# Shaping an antibody Fv against Immunity protein 21

Our target is Immunity protein 21 of a polymorphic toxin system from Micromonosporaceae.

Target sequence: MRSVQSLGGPLILLPYDAVRSWTGSCGPGGEDEVDEEETEYWRVSELVRDYAEPVDAAGVQALVLANGRAPTAFMADLGLLVQVLAHGGRTPPLDRAREVLPRLEPARVTEWSCGGPGLLFDSARCGRGVHDGDGLPVALPAGRYRVSSGYWLPADDTDSSLALTTVEWLP

Starting Fv, with VH and VL each numbered sequentially: VH: QVQLQQSGADLVRPGASVKLSCTASGFFFNLRFTHWVKQRPEQGLEWIGRIDAAIGRIKYAPKFQDKATLTADTSSNTAYLQLSSLTSEDTAVYYCGRRGHIESWGQGTTLTVSS VL: DIVMTQSQKLMSTSVGDRVSITCKASQIVDDRVAWYQQKPGQSPKPLIYLASHRNTGVPDRFTGSGSGTDFTLTINNVQSDDLADYFCLQSSKSPFTFGAGTKLELK

In silico complex, binder last:
């Protein structure tokens, strides 16, 4: 299963037509000579703490995931973003995510207006330099979604530690 | 939740250098920015600078750019503050902090520069 | 550098009172102001970020308000455990700068 991870900051999900408008850790014209606190990467990092959050960015409502250093995959059949925080036990983490999802009470629930099929990538990247291979495709139709986030954190290393985010289409 | 553990108190001579450390622990939360802050009773809190080790950006307050050197080891989640050419003015408590608005603070390291 | 001014160095109060601690920036900092509590021998404890958002675990009797240049930390129903130093930080522009602090003590 394909995954994406950042170098340490959040991941951002943007529709493909908005990716090039994302400035990330660069200045407005793509310049790398900029103070971090003046970047969109900084602004988004400050707004997102522990859970997935919708954030106005690049002219749309992006979905921003905490835990971007963790390898992140999308299970389209479940509408599930899985972030592997730590490996544990012998069960593959994605199989484990499928098993534990029905037992997980979400800690954060919000609504998100998705702008259409997009790319999940390191929010520190300047979008002008981001190509399809630099991120994870997330093929969600445009529309309203319920976004539910939670953690599966076992007490020891006999199971994987996961951050789970579901995106559920709202009629 | 992130916990920041700083190196222990140090007593050093004027003219020496010292390297203070700050190690993040806790699950997965990699706060890319590490800030360093100096505290003295009469001068209050002074921001020394920050490092984003993932992309190699460092910003120093102008007052500290010839005194402090910030480095980091991302494999151990440890940031370092090196202070050079120590004088009595460097006697202080030094804190590390994480996130842009400095949400998580270490316990502080007391540095005493004594002749 | 942006100067963060806390005009009152010391405030005397009583348990149960409402106290407002102010911080004024020398330039516009939008909402990029944080507030901290510090007790002797301890590291700063975060209270408020982005001018008005409470950090996790902070009682709702602590509120932050303001934008632009004028910011206020309000403590309702002061408790004896709230007696400490309070200071603001701006994170709008490097170098980041702190207020000099306001000490809250009992009358």
């Amino acid at each position: 299963m394909r995954s994406v991870q950042s170098l340490g900051g959040p991941l951002i999900l943007l529709p493909y037509d908005a990716v090039r408008s994302w400035t990330g850790s660069c200045g407005p014209g793509g310049e790398d000579e900029v103070d971090e606190e003046e970047t969109e990467y900084w602004r988004v990092s400050e707004l997102v703490r522990d859970y997935a959050e919708p954030v106005d960015a690049a002219g749309v409502q992006a979905l921003v995931l905490a835990n971007g250093r963790a390898p992140t995959a999308f299970m389209a059949d479940l509408g599930l973003l899985v972030q592997v925080l730590a490996h544990g036990g012998r069960t593959p983490p994605l199989d484990r995510a499928r098993e534990v999802l029905p037992r997980l009470e979400p800690a954060r629930v919000t609504e998100w207006s998705c702008g259409g099929p997009g790319l999940l990538f390191d929010s520190a990247r300047c979008g002008r330099g981001v190509h399809d291979g630099d991120g994870l495709p997330v093929a969600l139709p445009a529309g309203r979604y319920r976004v539910s986030s939670g953690y599966w954190l076992p007490a020891d290393d006999t199971d994987s530690s996961l951050a789970l985010t579901t995106v559920e289409w709202l009629p | 939740q992130v916990q920041l553990q700083q190196s222990g108190a140090d007593l050093v001579r004027p003219g020496a250098s010292v390297k203070l450390s700050c190690t993040a622990s806790g699950f997965f939360f990699n706060l890319r920015f590490t800030h360093w802050v100096k505290q003295r009773p009469e001068q209050g809190l002074e921001w020394i600078g920050r490092i984003d080790a993932a992309i190699g950006r460092i910003k120093y307050a102008p007052k500290f750019q010839d005194k402090a050197t910030l480095t980091a080891d991302t494999s151990s989640n440890t940031a370092y503050l090196q202070l050079s050419s120590l004088t009595s003015e460097d006697t202080a408590v030094y804190y590390c902090g994480r996130r842009g608005h400095i949400e998580s603070w270490g316990q502080g390291t007391t540095l005493t520069v004594s002749s | 550098d942006i100067v963060m001014t806390q005009s009152q160095k010391l405030m005397s109060t009583s348990v149960g009172d409402r106290v407002s601690i102010t911080c004024k920036a020398s330039q516009i900092v939008d909402d990029r102001v944080a507030w901290y509590q510090q007790k002797p021998g301890q590291s700063p404890k975060p209270l408020i970020y982005l001018a008005s958002h409470r950090n996790t675990g902070v009682p709702d009797r602590f509120t932050g308000s303001g934008s632009g240049t004028d910011f206020t930390l309000t403590i309702n129903n002061v408790q004896s455990d709230d007696l400490a130093d309070y200071f603001c930080l701006q994170s709008s522009k490097s170098p980041f700068t702190f207020g000099a602090g306001t000490k809250l003590e009992l009358k």

Every structure and every effect on binding here is computed rather than measured, with outcomes reflecting how a structure prediction model judges the interface.

## Around the target's Y41 to R49 stretch and nearby E37

We begin with VH R99G, which is predicted to bind about as well as the starting design. The arginine hydrogen-bonds to the backbone of target S45 and V48 and rests against R49, while glycine makes no lasting contact. Salt bridges rearrange elsewhere, perhaps compensating. Our template, the best design so far, remains the starting one.

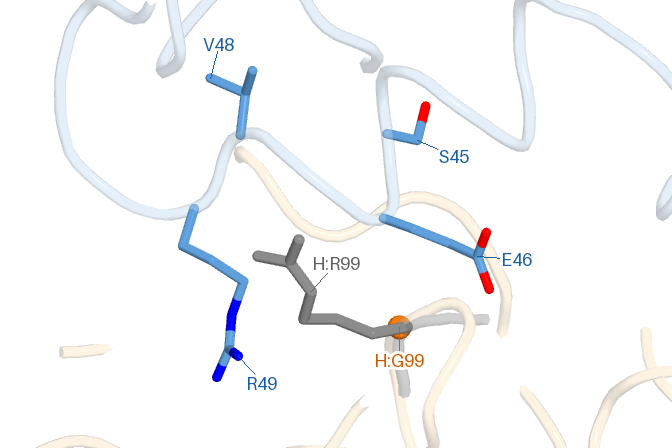
VH R99G near target S45, V48 and R49, with the old side chain gray, the new one orange and target residues blue. Dashes in these pictures mark polar contacts in a single prediction; the discussion ignores those that don't recur across predictions.

Next, VH R32K leaves predicted affinity essentially unchanged. Arginine touches target G8 and hydrogen-bonds to Y41; lysine lies against G8 and G9. VH D52 picks up a hydrogen bond to Y41, which may cover the loss. We keep the template.

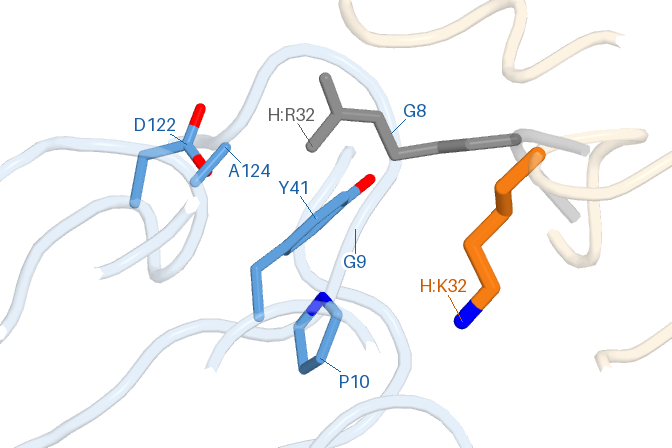
VH R32K beside target G8, G9 and Y41.

In the framework, VL Y49K is expected to reduce affinity. Tyrosine leans on target R49, whereas lysine brings its own positive charge close to that arginine. Repulsion is the likely cost, and the tyrosine stays.

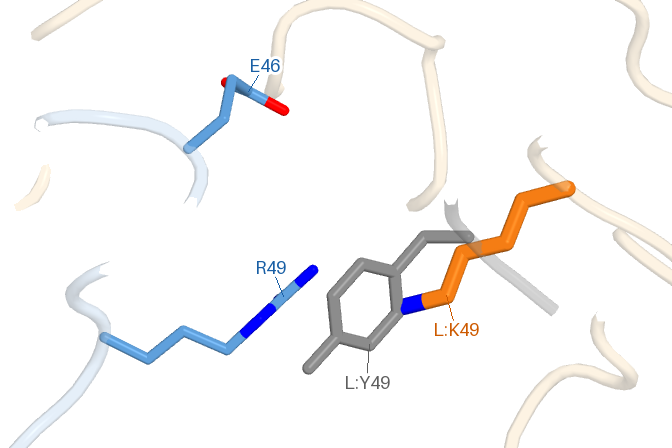
VL Y49K with target E46 and R49.

The mutant VL S94R is predicted to bind far worse. Serine hydrogen-bonds to target E37 through both backbone and side chain. Arginine replaces those bonds with salt bridges to D35 and E37, while VH K59 loses its bridge to D35. Complementary charge looks attractive, but apparently cannot replace the small residue's fit.

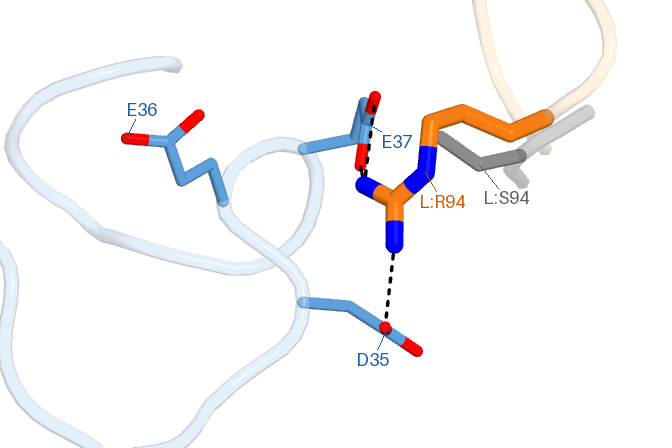
VL S94R facing target D35, E36 and E37.

With VH G100R, we expect a large drop in affinity. Glycine offers only a backbone hydrogen bond to target E46. Arginine bonds to the W42 backbone, lies along W42, S45 and E46, and forms a salt bridge with E46. However, VH F28 leaves target L85 and Y151, and VL D31 approaches the like-charged E46. The long side chain may be forcing the Fv to shift.

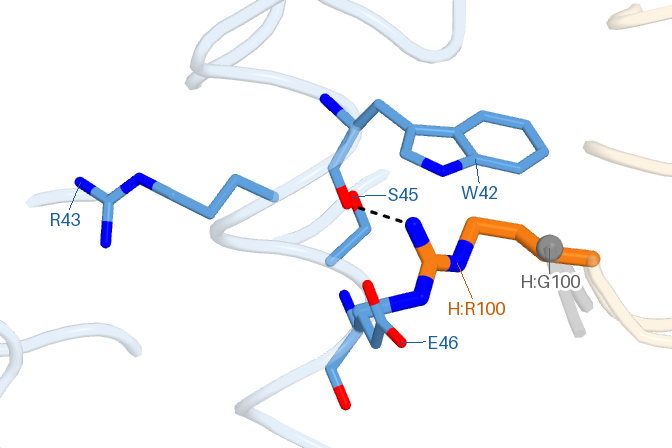
VH G100R alongside target W42, S45 and E46.

VH E103V is predicted to bind worse, so we still hold the starting template. Valine touches target R49 but cannot reproduce the glutamate's salt bridge to it. Together with VL Y49K, this suggests that the charge surrounding target R49 matters.

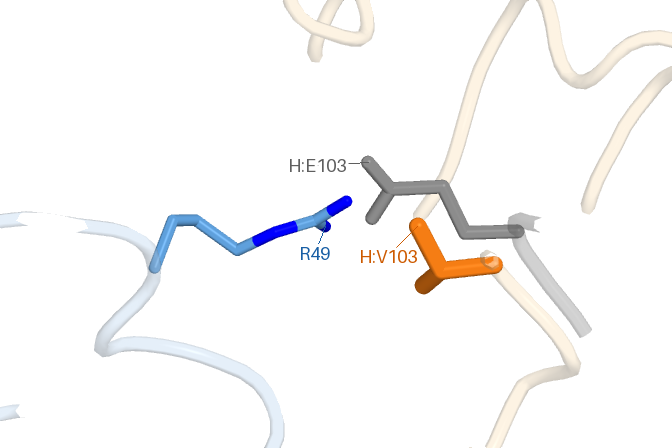
VH E103V next to target R49.

Now take VH G100N, which is expected to enhance affinity and becomes our template. In place of glycine's backbone bond to target E46, asparagine bonds to the W42 backbone and nestles against W42, S45 and E46. Salt bridges appear from VH R50 to target E36 and from VL R32 to E46. Arginine here makes similar local contacts, and both mutants loosen VH F28, so the difference plausibly lies in asparagine's smaller size and lack of charge.

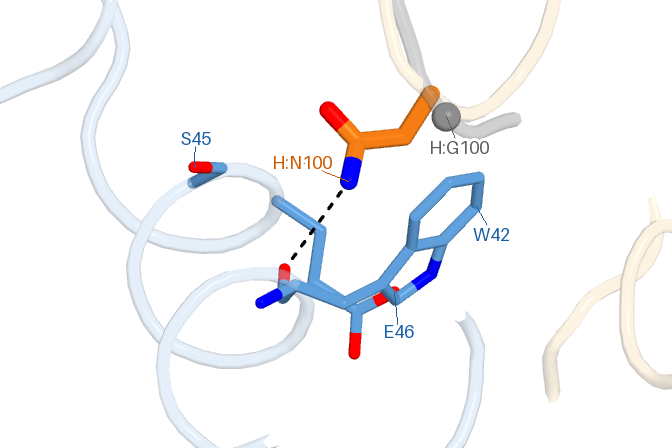
VH G100N alongside target W42, S45 and E46.

Next door, VH H101G has no clear effect on predicted binding. Histidine contacts target E46 and hydrogen-bonds to it; glycine gives up both. The loss may be tolerable because VH N100 and VL R32 also engage E46. The template keeps its histidine.

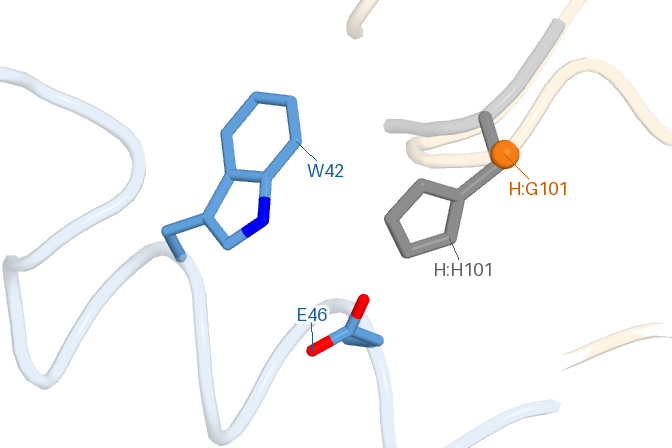
VH H101G near target W42 and E46.

## The target's L7 to G9 loop and the neighbouring helix

Moving to CDR-H2, VH A54P is predicted to bind much like the template. Proline sits against target L7 just as alanine does, and VH F28 regains target L85 without evident benefit. We do not carry this change forward.

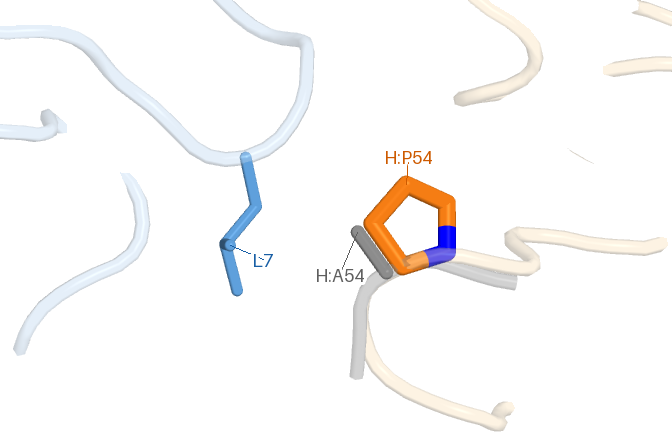
VH A54P beside target L7.

At the same position, VH A54N is predicted to bind better, and it joins VH G100N in the template. Where alanine simply touches target L7, asparagine lies along L7, G8 and G9. It hydrogen-bonds to the backbone of L7 and G8, and to Y41 and D122. An amide both donates and accepts hydrogen bonds, which probably suits this cluster of polar groups. New contacts from VH F27 and F29 may also contribute.

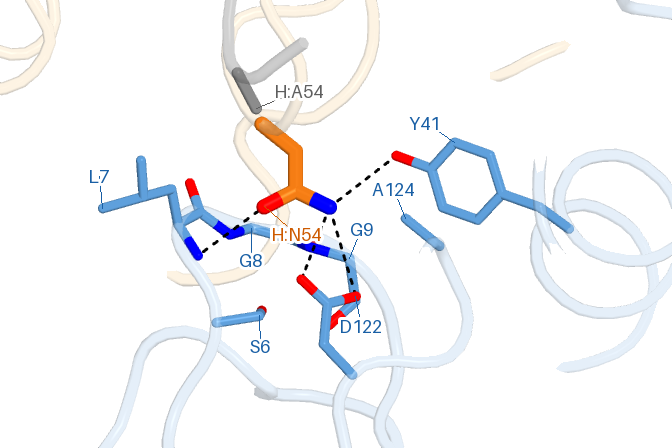
VH A54N among target L7, G8, G9, Y41 and D122.

For VL R32W, the prediction is weaker binding. Arginine bonds to the backbone of target E37 and pairs with the charge of E46. Tryptophan instead spreads over W42, R43 and E46. That broad surface seems a poor trade for polar bonds on an acidic patch, so we retain arginine.

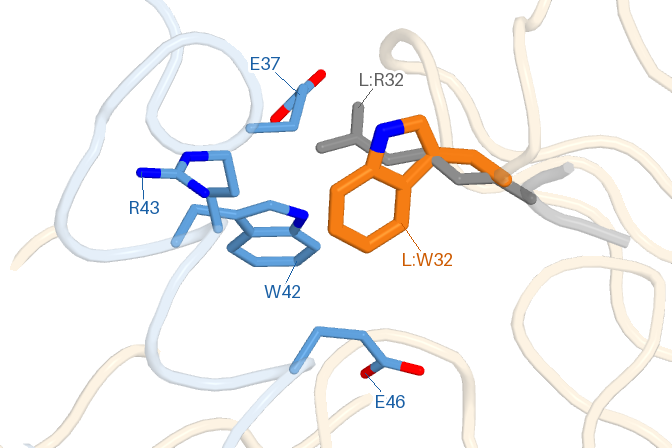
VL R32W with target E37, W42, R43 and E46.

Back in CDR-H2, VH N54R is expected to reduce affinity. Arginine keeps the contact and backbone bond with target L7, but loses asparagine's bonds to G8, Y41 and D122. It also comes near the target's positive R69. Both effects could count against it, and asparagine stays.

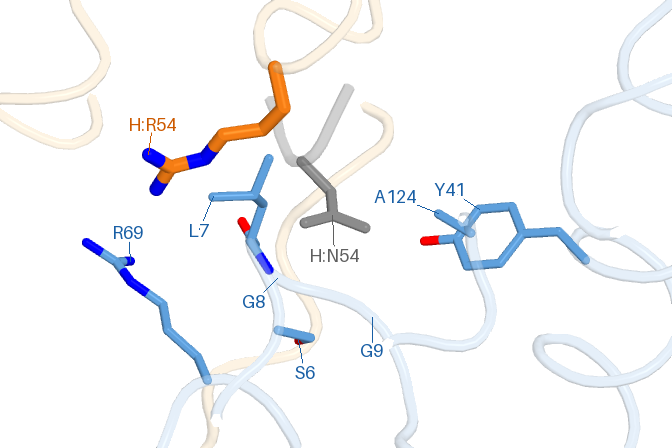
VH N54R near target L7, G8, Y41 and R69.

## Across the CDR-H1 and CDR-H2 surface

VH F29L leaves expected affinity about where it is. In the template, phenylalanine contacts target N67, R69, A70 and L85, while leucine only grazes R69. The contacts do not readily explain why so much can be lost, though this patch may simply contribute little. The template stands.

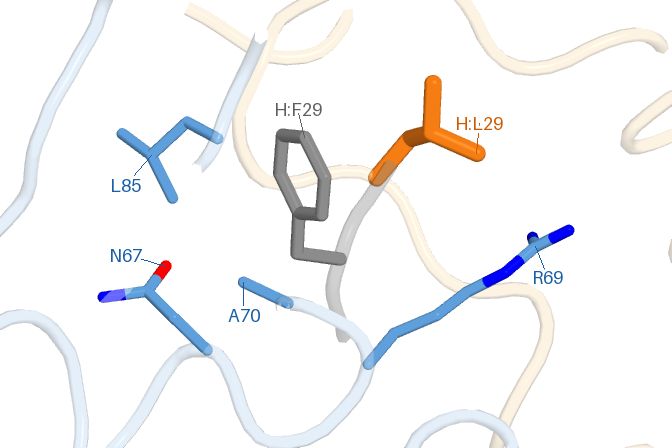
VH F29L opposite target N67, R69, A70 and L85.

Reversing a charge with VH R57E gives a mutant predicted to bind worse. Arginine hydrogen-bonds to the backbone of target S25 and runs alongside E36. Glutamate loses that bond and hardly reaches E36, as we might expect of an acid facing another acid.

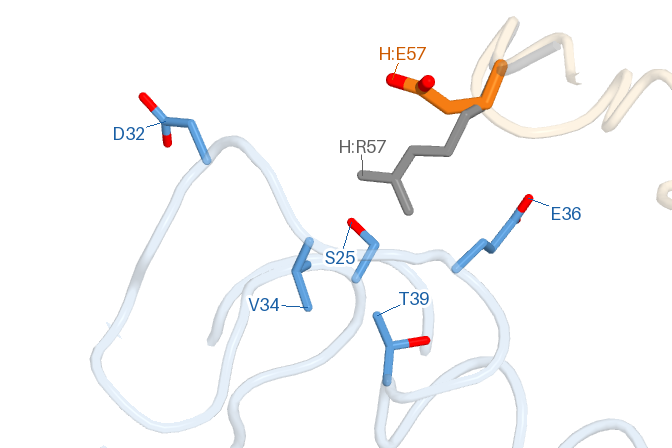
VH R57E near target S25, D32 and E36.

Affinity is expected to fall with VH D52N, so the template is unchanged. Aspartate sits near the like-charged target E36, but also touches Y41 and hydrogen-bonds to it. Asparagine removes the repulsion and bonds to E36, yet lets go of Y41. The tyrosine contact appears to be worth more than the charge relief.

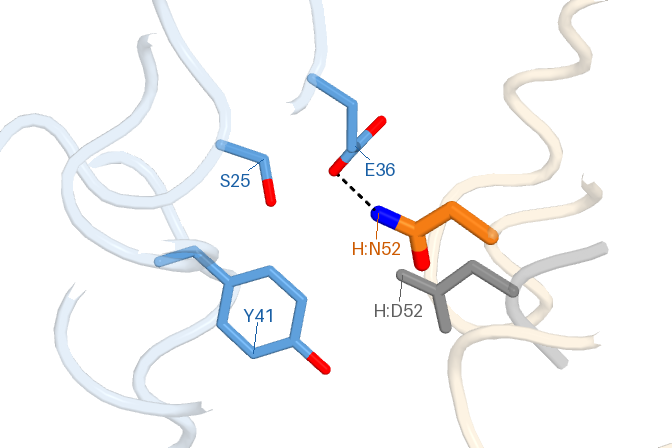
VH D52N with target S25, E36 and Y41.

VH R32Q is predicted to bind better and enters the template. Before the change, arginine touches target G8, G9, P10 and S45 without hydrogen-bonding to them. Glutamine keeps G8 and G9, reaches Y41 and hydrogen-bonds to S45. Meanwhile, VH F33 regains target Y41, and VH R57 recovers its salt bridge to E36. A shorter, neutral amide may fit better than either basic residue, although our lysine comparison comes from an earlier template.

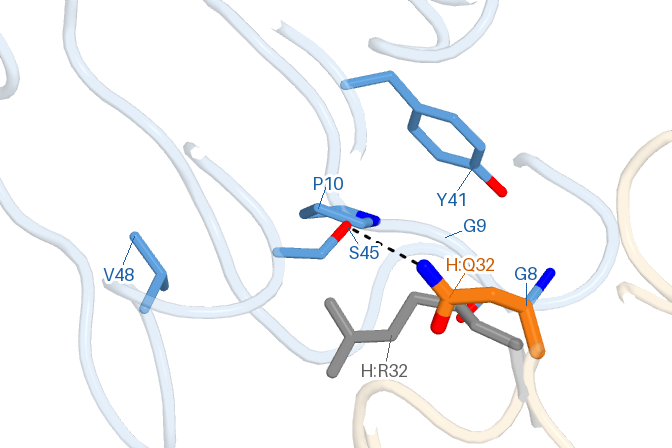
VH R32Q among target G8, G9, P10, Y41 and S45.

## The interface as a whole

The best design combines VH R32Q, A54N and G100N, and is predicted to bind far better than the starting Fv.

Final sequence: VH: QVQLQQSGADLVRPGASVKLSCTASGFFFNLQFTHWVKQRPEQGLEWIGRIDANIGRIKYAPKFQDKATLTADTSSNTAYLQLSSLTSEDTAVYYCGRRNHIESWGQGTTLTVSS VL: DIVMTQSQKLMSTSVGDRVSITCKASQIVDDRVAWYQQKPGQSPKPLIYLASHRNTGVPDRFTGSGSGTDFTLTINNVQSDDLADYFCLQSSKSPFTFGAGTKLELK

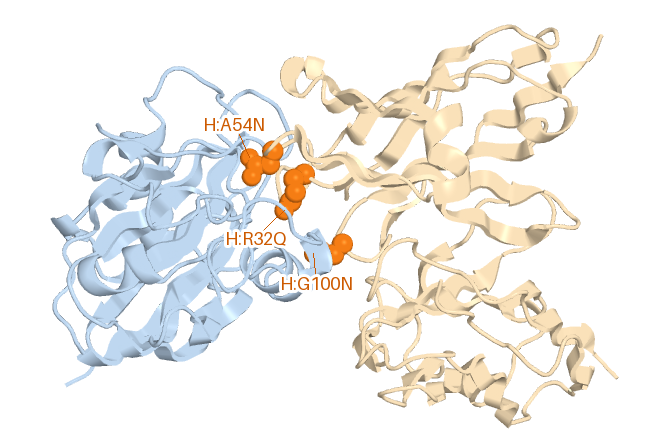
The final complex, with the target pale blue, the binder pale orange and the side chains changed by VH R32Q, A54N and G100N as orange spheres.

So what does this target want? The predictions favor neutral amides at three positions: VH N100 against target W42, S45 and E46; VH N54 linking L7, Y41 and D122; and VH Q32 between the G8 loop and S45.

Around these, they favor keeping specific polar partners: VH R57 for target S25 and E36, VL R32 for E37 and E46, the small VL S94 for E37, and VH D52 for Y41. Target R49 is best served by acidic VH E103 and aromatic VL Y49. VH F33 and VL F96 cover target W42 in the model, though neither is tested, while VH F29, R99 and H101 each tolerate a smaller residue.

The predictions disfavor a positive charge at VL 49, an acid at VH 57, and trading salt bridges for hydrophobic contact. Acidic as this surface is, they also argue against putting arginine at VH 54, VH 100 or VL 94, where compact hydrogen-bonding side chains fare better.